Shaping a nanobody against a Reelin domain-containing protein

The target is a Reelin domain-containing protein from Otophysi fishes, possibly a single domain of it: MMPRHGGTEPQPNPAPYTIHPSSTTFQTGNPITVVIKGPDYRGVLLEARSGSDSKAIGTWQTPPSDTKFLACSGNQQGAITHANTNIKNNSTIYTWIPPATAKNVVFMATVAQQRTVFWVHVKSSTLTSGE

The starting binder is a nanobody: QVQLVESGGGLVQSGDSLRLSCTASGRTSFIYYVGWYRQAPGKRRELVADIDSVGDTEYADSVKGRFTISRDNTKDTVYLQMNSLKPEDTAVYYCNAFTFRTGVNYWGKGTQVTVSS

A model of the two together, with the target as the first chain:
Amino acid sequence: MMPRHGGTEPQPNPAPYTIHPSSTTFQTGNPITVVIKGPDYRGVLLEARSGSDSKAIGTWQTPPSDTKFLACSGNQQGAITHANTNIKNNSTIYTWIPPATAKNVVFMATVAQQRTVFWVHVKSSTLTSGE
Amino acid sequence: QVQLVESGGGLVQSGDSLRLSCTASGRTSFIYYVGWYRQAPGKRRELVADIDSVGDTEYADSVKGRFTISRDNTKDTVYLQMNSLKPEDTAVYYCNAFTFRTGVNYWGKGTQVTVSS
Repeated sequence: MMPRHGGTEPQPNPAPYTIHPSSTTFQTGNPITVVIKGPDYRGVLLEARSGSDSKAIGTWQTPPSDTKFLACSGNQQGAITHANTNIKNNSTIYTWIPPATAKNVVFMATVAQQRTVFWVHVKSSTLTSGE
Repeated sequence: QVQLVESGGGLVQSGDSLRLSCTASGRTSFIYYVGWYRQAPGKRRELVADIDSVGDTEYADSVKGRFTISRDNTKDTVYLQMNSLKPEDTAVYYCNAFTFRTGVNYWGKGTQVTVSS
């Protein structure tokens, strides 16, 4: 048995994941596909944020297998999270719909390989409105 | 910002059962783990049991077969059913919640469990 004393902590080393949106620009209502590249993962929480705002923005479309919507910032489709611990990977595609009011967007995720091996604040590059 | 409130502790005799409750409030949708830790006098705090967002559980070896962690999502409440209690189970029991979005741990104030022989 290996007792734990202080709760659960994220990994301190840099995440082995990168977040790849289908474009670095977006237009209101036009879907952006998002892939989390790296090792296979079992846990995920994925959201989009505007600038320095901590509120999740936009809406996700139908979650890929083994994932589900998570209500975030008053939006029932504001984030995607894992529905089970089955493997997700580079072929898992998430689809996001930009809202009318955003100008700069960053995708942000927590990604877990297993219960105690996870990274928080994994970020994409900034996407800008093409309008 | 999650607040955790424990209840159900007390004084019991060896062999008795107790059920602890931990009710979460605030931004509970991001909680990934809820767990019970315990700390006996002069000892380090240790994990007893936890349950994750999909219902998977983990137990310390010393409590396997005697303790059961469960969740009622309609009440944002996690239970620890403690059967066949032993004097060695005497400790302050703390609820812990881990939030997946930020990697932050929250702790309750603890509830005392005392098992007399």

The site on the target combines a strand surface, including Leu45, Glu47, His82, Thr110 and Phe118, with loops bearing Arg4 to Pro10, Cys72 and Arg115. Residues are numbered sequentially along each chain, not by an antibody scheme. All structures and binding effects here come from computation, not experiment.

What does S53A do to the starting design? The binder's Ser53, in CDR2, only grazes the target's His82. Predicted affinity is essentially unchanged, and the substitution is dropped. Alanine makes no lasting contact, and the serine hydroxyl probably contributes little here.

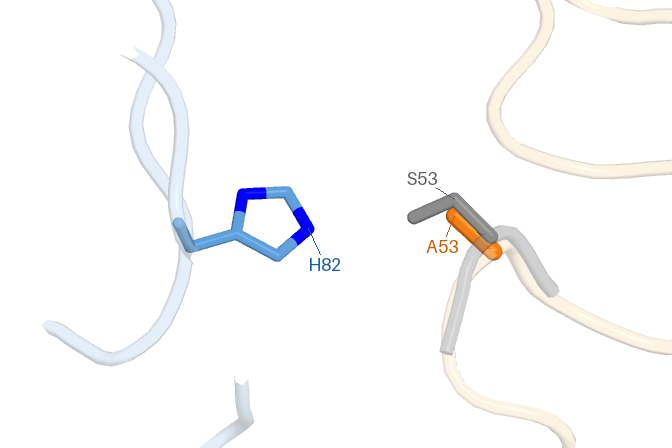
S53A beside the target's His82, with the old side chain in gray, the new one in orange and target residues in blue. Each close-up shows one of several predicted models, with close polar atoms joined by dashes; the text counts only contacts that most of the models share.

How does Y33L fare? The binder's Tyr33, in CDR1, rests against the target's Arg115 and hydrogen bonds to its backbone. This mutant is predicted to strengthen binding greatly and becomes the best design so far. Leucine lies against the target's Thr8 instead, while the binder's Tyr32 takes over the backbone bond, its Glu58 meets Arg115, and its Tyr37 reaches the target's Arg4. Removing the bulky ring may let these neighbors settle closer.

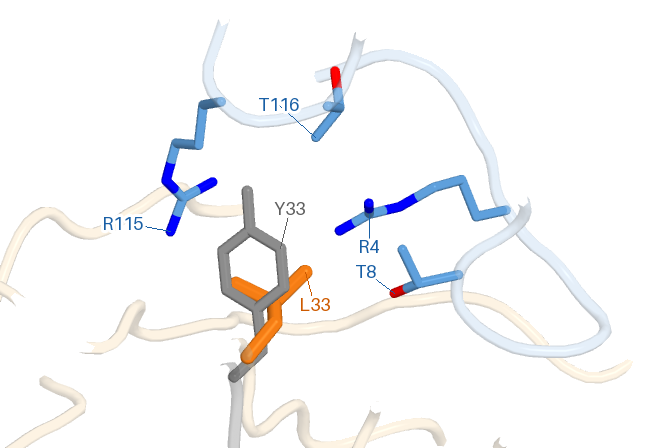
Y33L with the target's Arg4, Thr8, Arg115 and Thr116.

Does D56E make a difference? The binder's Asp56, in CDR2, hydrogen bonds through its backbone to the target's Arg115. The calculation shows no real preference, so aspartate stays. Glutamate keeps the same bond, which does not directly depend on side-chain length.

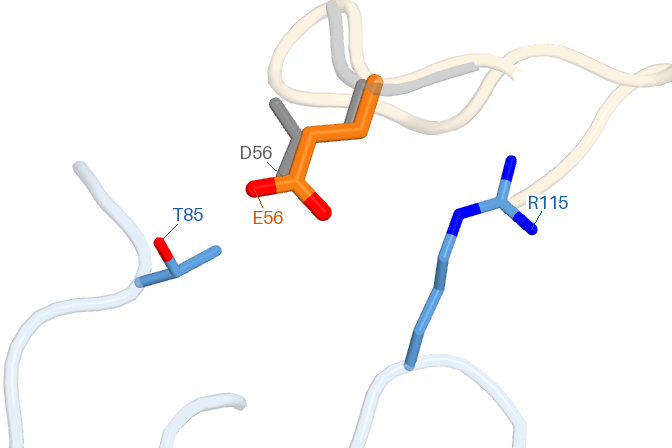
D56E with the target's Thr85 and Arg115.

What happens when G103T adds a side chain in CDR3? The binder's Gly103 hardly reaches the target's Val120. Predicted affinity falls, and glycine is retained. Threonine does press against Val120, but the binder's Phe100 loses the target's Gly43 and Ala112. A branched residue may distort the loop that positions this ring.

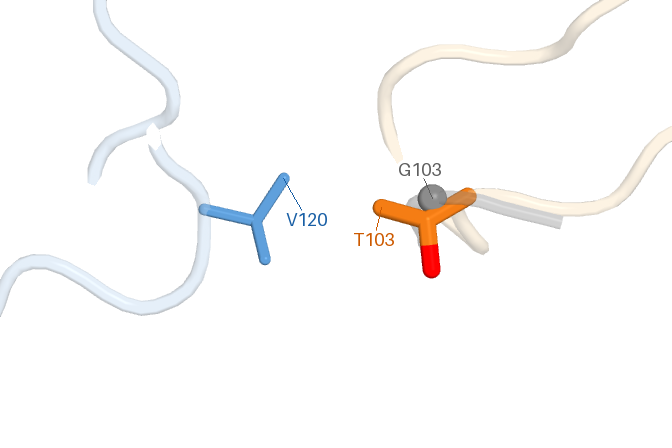
G103T next to the target's Val120.

What about Y59K+N105K? The binder's Tyr59, in CDR2, has no stable target contact, while its Asn105, in CDR3, lies along the target's Gly7 and Thr8 and hydrogen bonds to the Thr8 backbone. The pair is disfavored by the calculation and set aside. Lys59 stays clear of the target; Lys105 touches Gly7, bonds to the Gly6 backbone and forms a salt bridge with Glu9. However, the binder's Tyr37, Phe98 and Trp107 lose contacts with this same target loop. That looser fit may outweigh the salt bridge, though neither substitution can be blamed alone.

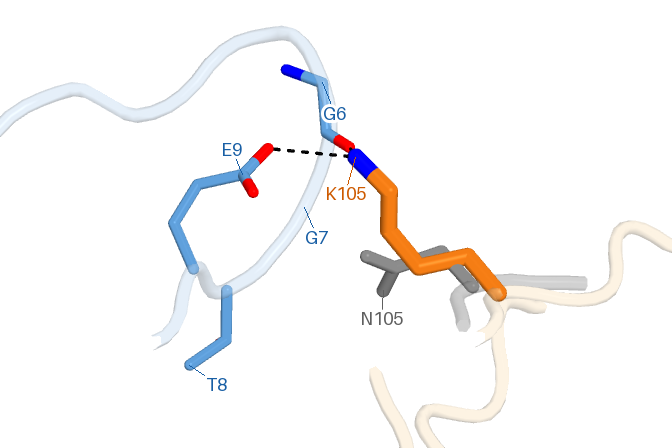
N105K with the target's Gly6, Gly7, Thr8 and Glu9.

What does R101H bring? The binder's Arg101, in CDR3, forms a salt bridge with the target's Glu47, touches Cys72 and hydrogen bonds to the Ser54 backbone, despite the like charge of nearby Arg49. The mutant is inferior by the score, so arginine remains. Histidine merely brushes the target's Leu45, Glu47, Thr110 and His121, probably lacking the reach and charge for those polar bonds.

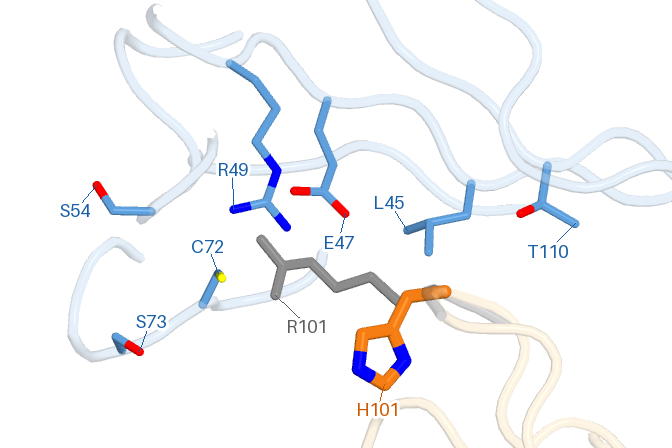
R101H among the target's Leu45, Glu47, Arg49, Ser54, Cys72, Ser73 and Thr110.

How does the complex respond to F30V? The binder's Phe30, in CDR1, covers the target's Leu70 and Cys72. The substitution is predicted to destabilize the complex and is discarded. Valine holds no consistent contact; though hydrophobic, it seems too short to reach this patch.

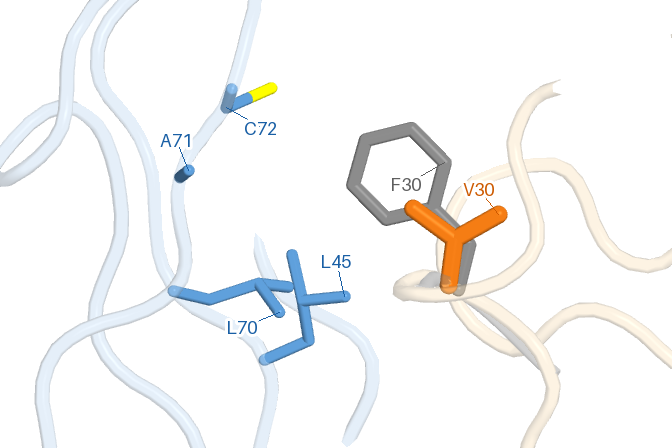
F30V with the target's Leu45, Leu70, Ala71 and Cys72.

And R101Q? This again replaces the binder arginine that pairs with the target's Glu47 and bonds to its Ser54 backbone. Binding is predicted to weaken, and the mutant is not kept. Glutamine touches the target's Leu45 and hydrogen bonds to Glu47, but the salt bridge and Ser54 bond vanish, and the binder's Phe100 slips off Gly43 and Ala112. Together with histidine, this suggests that the position needs length and positive charge.

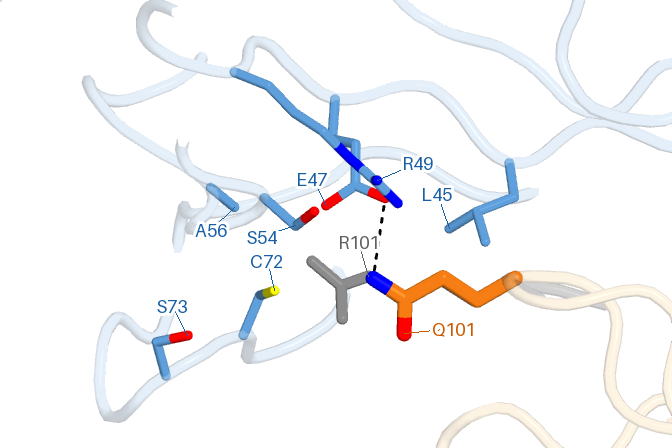
R101Q among the target's Leu45, Glu47, Arg49, Ser54, Ala56, Cys72 and Ser73.

Where does Y32R lead? The binder's Tyr32, in CDR1, leans on the target's His82 and hydrogen bonds to the Arg115 backbone. The calculation disfavors the change, leaving tyrosine in place. Arginine still touches His82 and bonds to the target's Thr81, and the binder's Glu58 gains a salt bridge with Arg4. But the Arg115 backbone bond goes, along with the binder's Leu33 contact with Thr8 and its Ser53 bond to His82. Tyrosine probably holds this cluster in register.

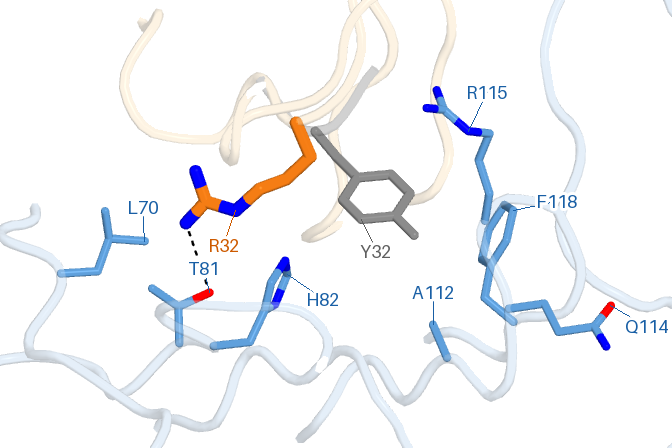
Y32R with the target's Leu70, Thr81, His82, Ala112, Gln114, Arg115 and Phe118.

What is the effect of S53D? In the best design so far, the binder's Ser53 hydrogen bonds to the target's His82. Predicted affinity rises, and the substitution is carried forward alongside Y33L. Aspartate keeps the bond and also sits snugly against the histidine. Its carboxylate may be a better partner for that ring than a small hydroxyl.

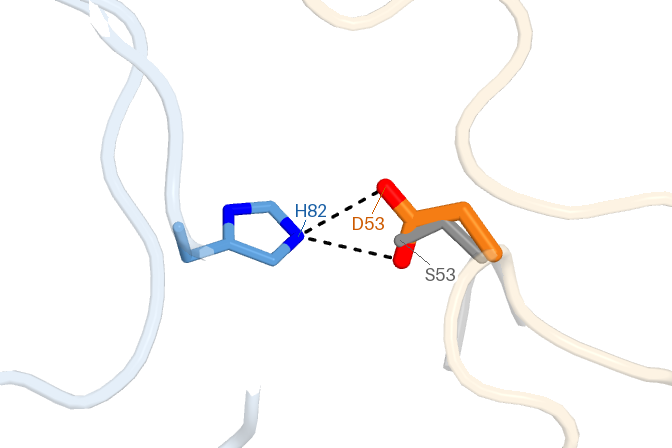
S53D beside the target's His82.

How does G103T+N105S turn out? The binder's Gly103 skims the target's Val120, and its Asn105 lies on Gly7 and Thr8, bonding to the Thr8 backbone. The mutant is far inferior by the score and is abandoned. The model cannot place it reliably, so there are no contacts to explain the drop. G103T was already disfavored alone, but the share due to N105S is unknown.

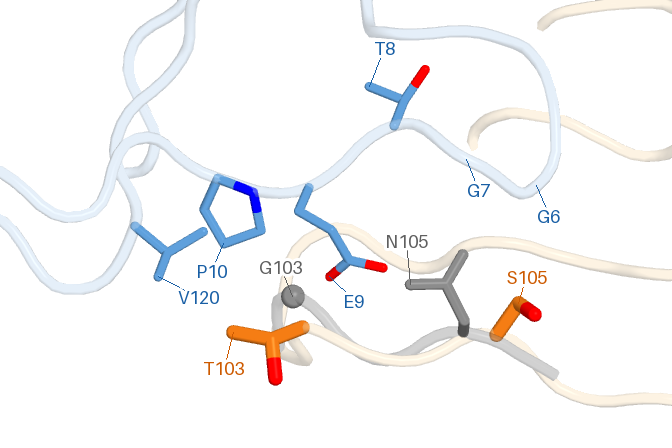
G103T+N105S with the target's Gly6, Gly7, Thr8, Glu9, Pro10 and Val120.

What follows from S29D? The binder's Ser29, in CDR1, makes only glancing contact with the target's Leu70. The substitution is predicted to weaken binding, so serine stays. Aspartate grazes the target's Leu70 and Ala71; the binder's Phe30 gains the target's Leu45, while its Val54 loses Asn84. An unpaired charge beside nonpolar residues may be costly, though these contacts do not settle the cause.

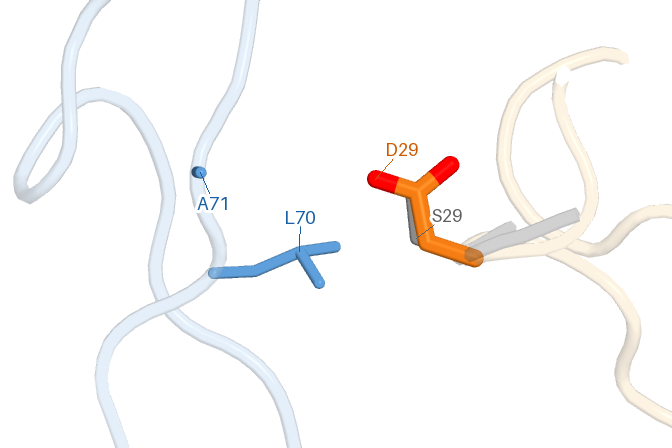
S29D near the target's Leu70 and Ala71.

What does D56E do with Asp53 now present? The binder's Asp56 still bonds through its backbone to the target's Arg115. Predicted affinity again holds about level, and the substitution is not adopted. Glutamate keeps that bond and adds one to the target's Thr85, a reminder that an extra hydrogen bond need not bring a gain.

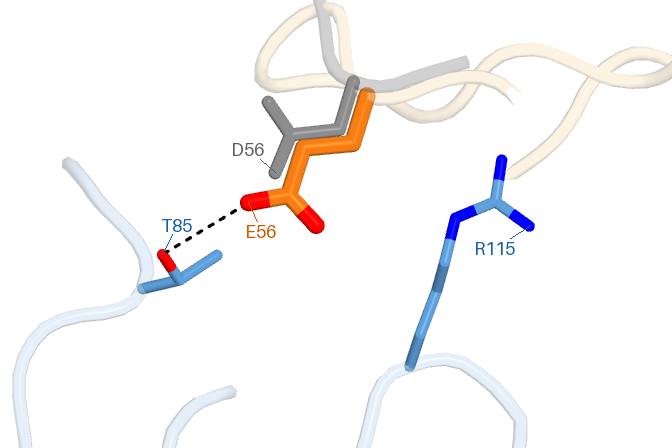
D56E in the Asp53 design, with the target's Thr85 and Arg115.

Does T102S matter? The binder's Thr102, in CDR3, scarcely touches the target's His121. The two designs are about equal by the score, and threonine is kept. Serine is just as peripheral, so the missing methyl group probably did little.

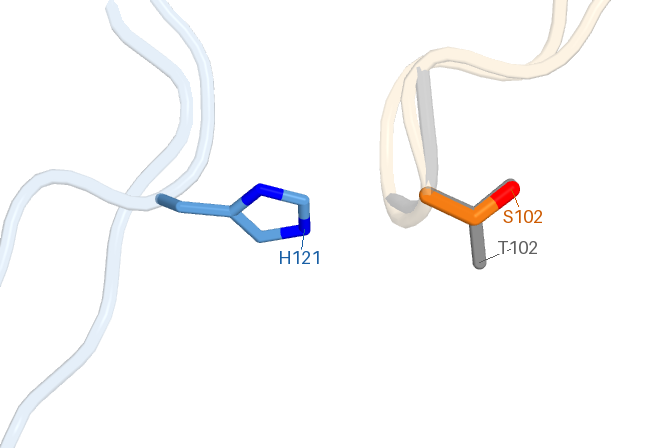
T102S near the target's His121.

What comes of D56N+F98M? The binder's Asp56 makes its backbone bond to the target's Arg115, and its Phe98, in CDR3, contacts the target's Thr8 and Phe118. The pair is predicted to stabilize the complex, and both substitutions are kept. Asparagine preserves the bond, while methionine touches only Phe118. The binder's Phe30 gains the target's Leu45, whereas its Arg101 leaves Cys72 and its Asn105 no longer nestles against Thr8. Flexible methionine or the removed charge might ease the fit, but the contacts give no clear explanation, and neither substitution was tried alone.

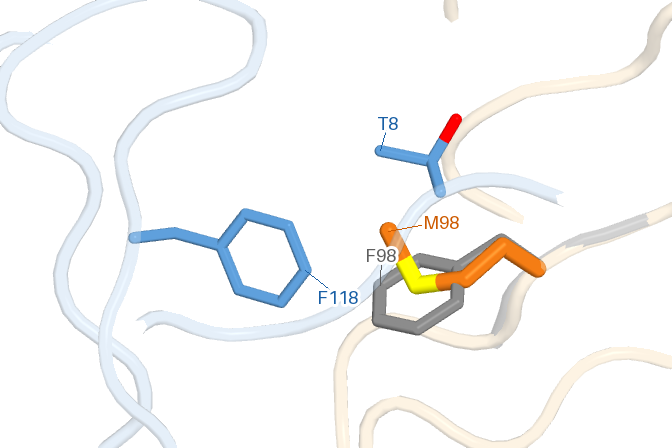
F98M with the target's Thr8 and Phe118.

The best design overall carries Y33L+S53D+D56N+F98M and is predicted to bind far more strongly than the start, with a confidently modelled interface: QVQLVESGGGLVQSGDSLRLSCTASGRTSFIYLVGWYRQAPGKRRELVADIDDVGNTEYADSVKGRFTISRDNTKDTVYLQMNSLKPEDTAVYYCNAMTFRTGVNYWGKGTQVTVSS

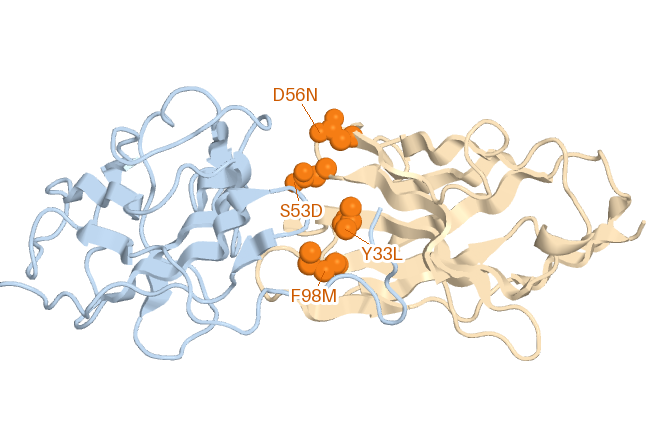
The whole final complex, with the target in pale blue, the binder in pale orange and the side chains that differ from the start as orange spheres.

What does this target want from a binder? The predictions favor large hydrophobic side chains at binder positions 30 and 100. Phe30 covers the target's Leu45, Leu70 and Cys72, while Phe100, never varied, spans the strand surface from Gly43 to Phe118. They also favor arginine at 101 for the target's Glu47, tyrosine at 32 for its His82 and Arg115, leucine over tyrosine at 33, and aspartate at 53 for His82. Asn56 and Met98 are favored as a pair. In the final model, the binder's Asp50 and Asp52 form salt bridges with the target's Arg115, Asp50 also pairs with Arg4, and the binder's Tyr37, Asn105 and Trp107 line the target's N-terminal loop.

The predictions argue against shortening binder residues 30 or 101, and against arginine at 32, aspartate at 29 and threonine at 103. Both pairs that replaced Asn105 were also disfavored. Conservative swaps, such as glutamate at 56 or serine at 102, change little, and a new contact tends not to help when established ones are lost with it.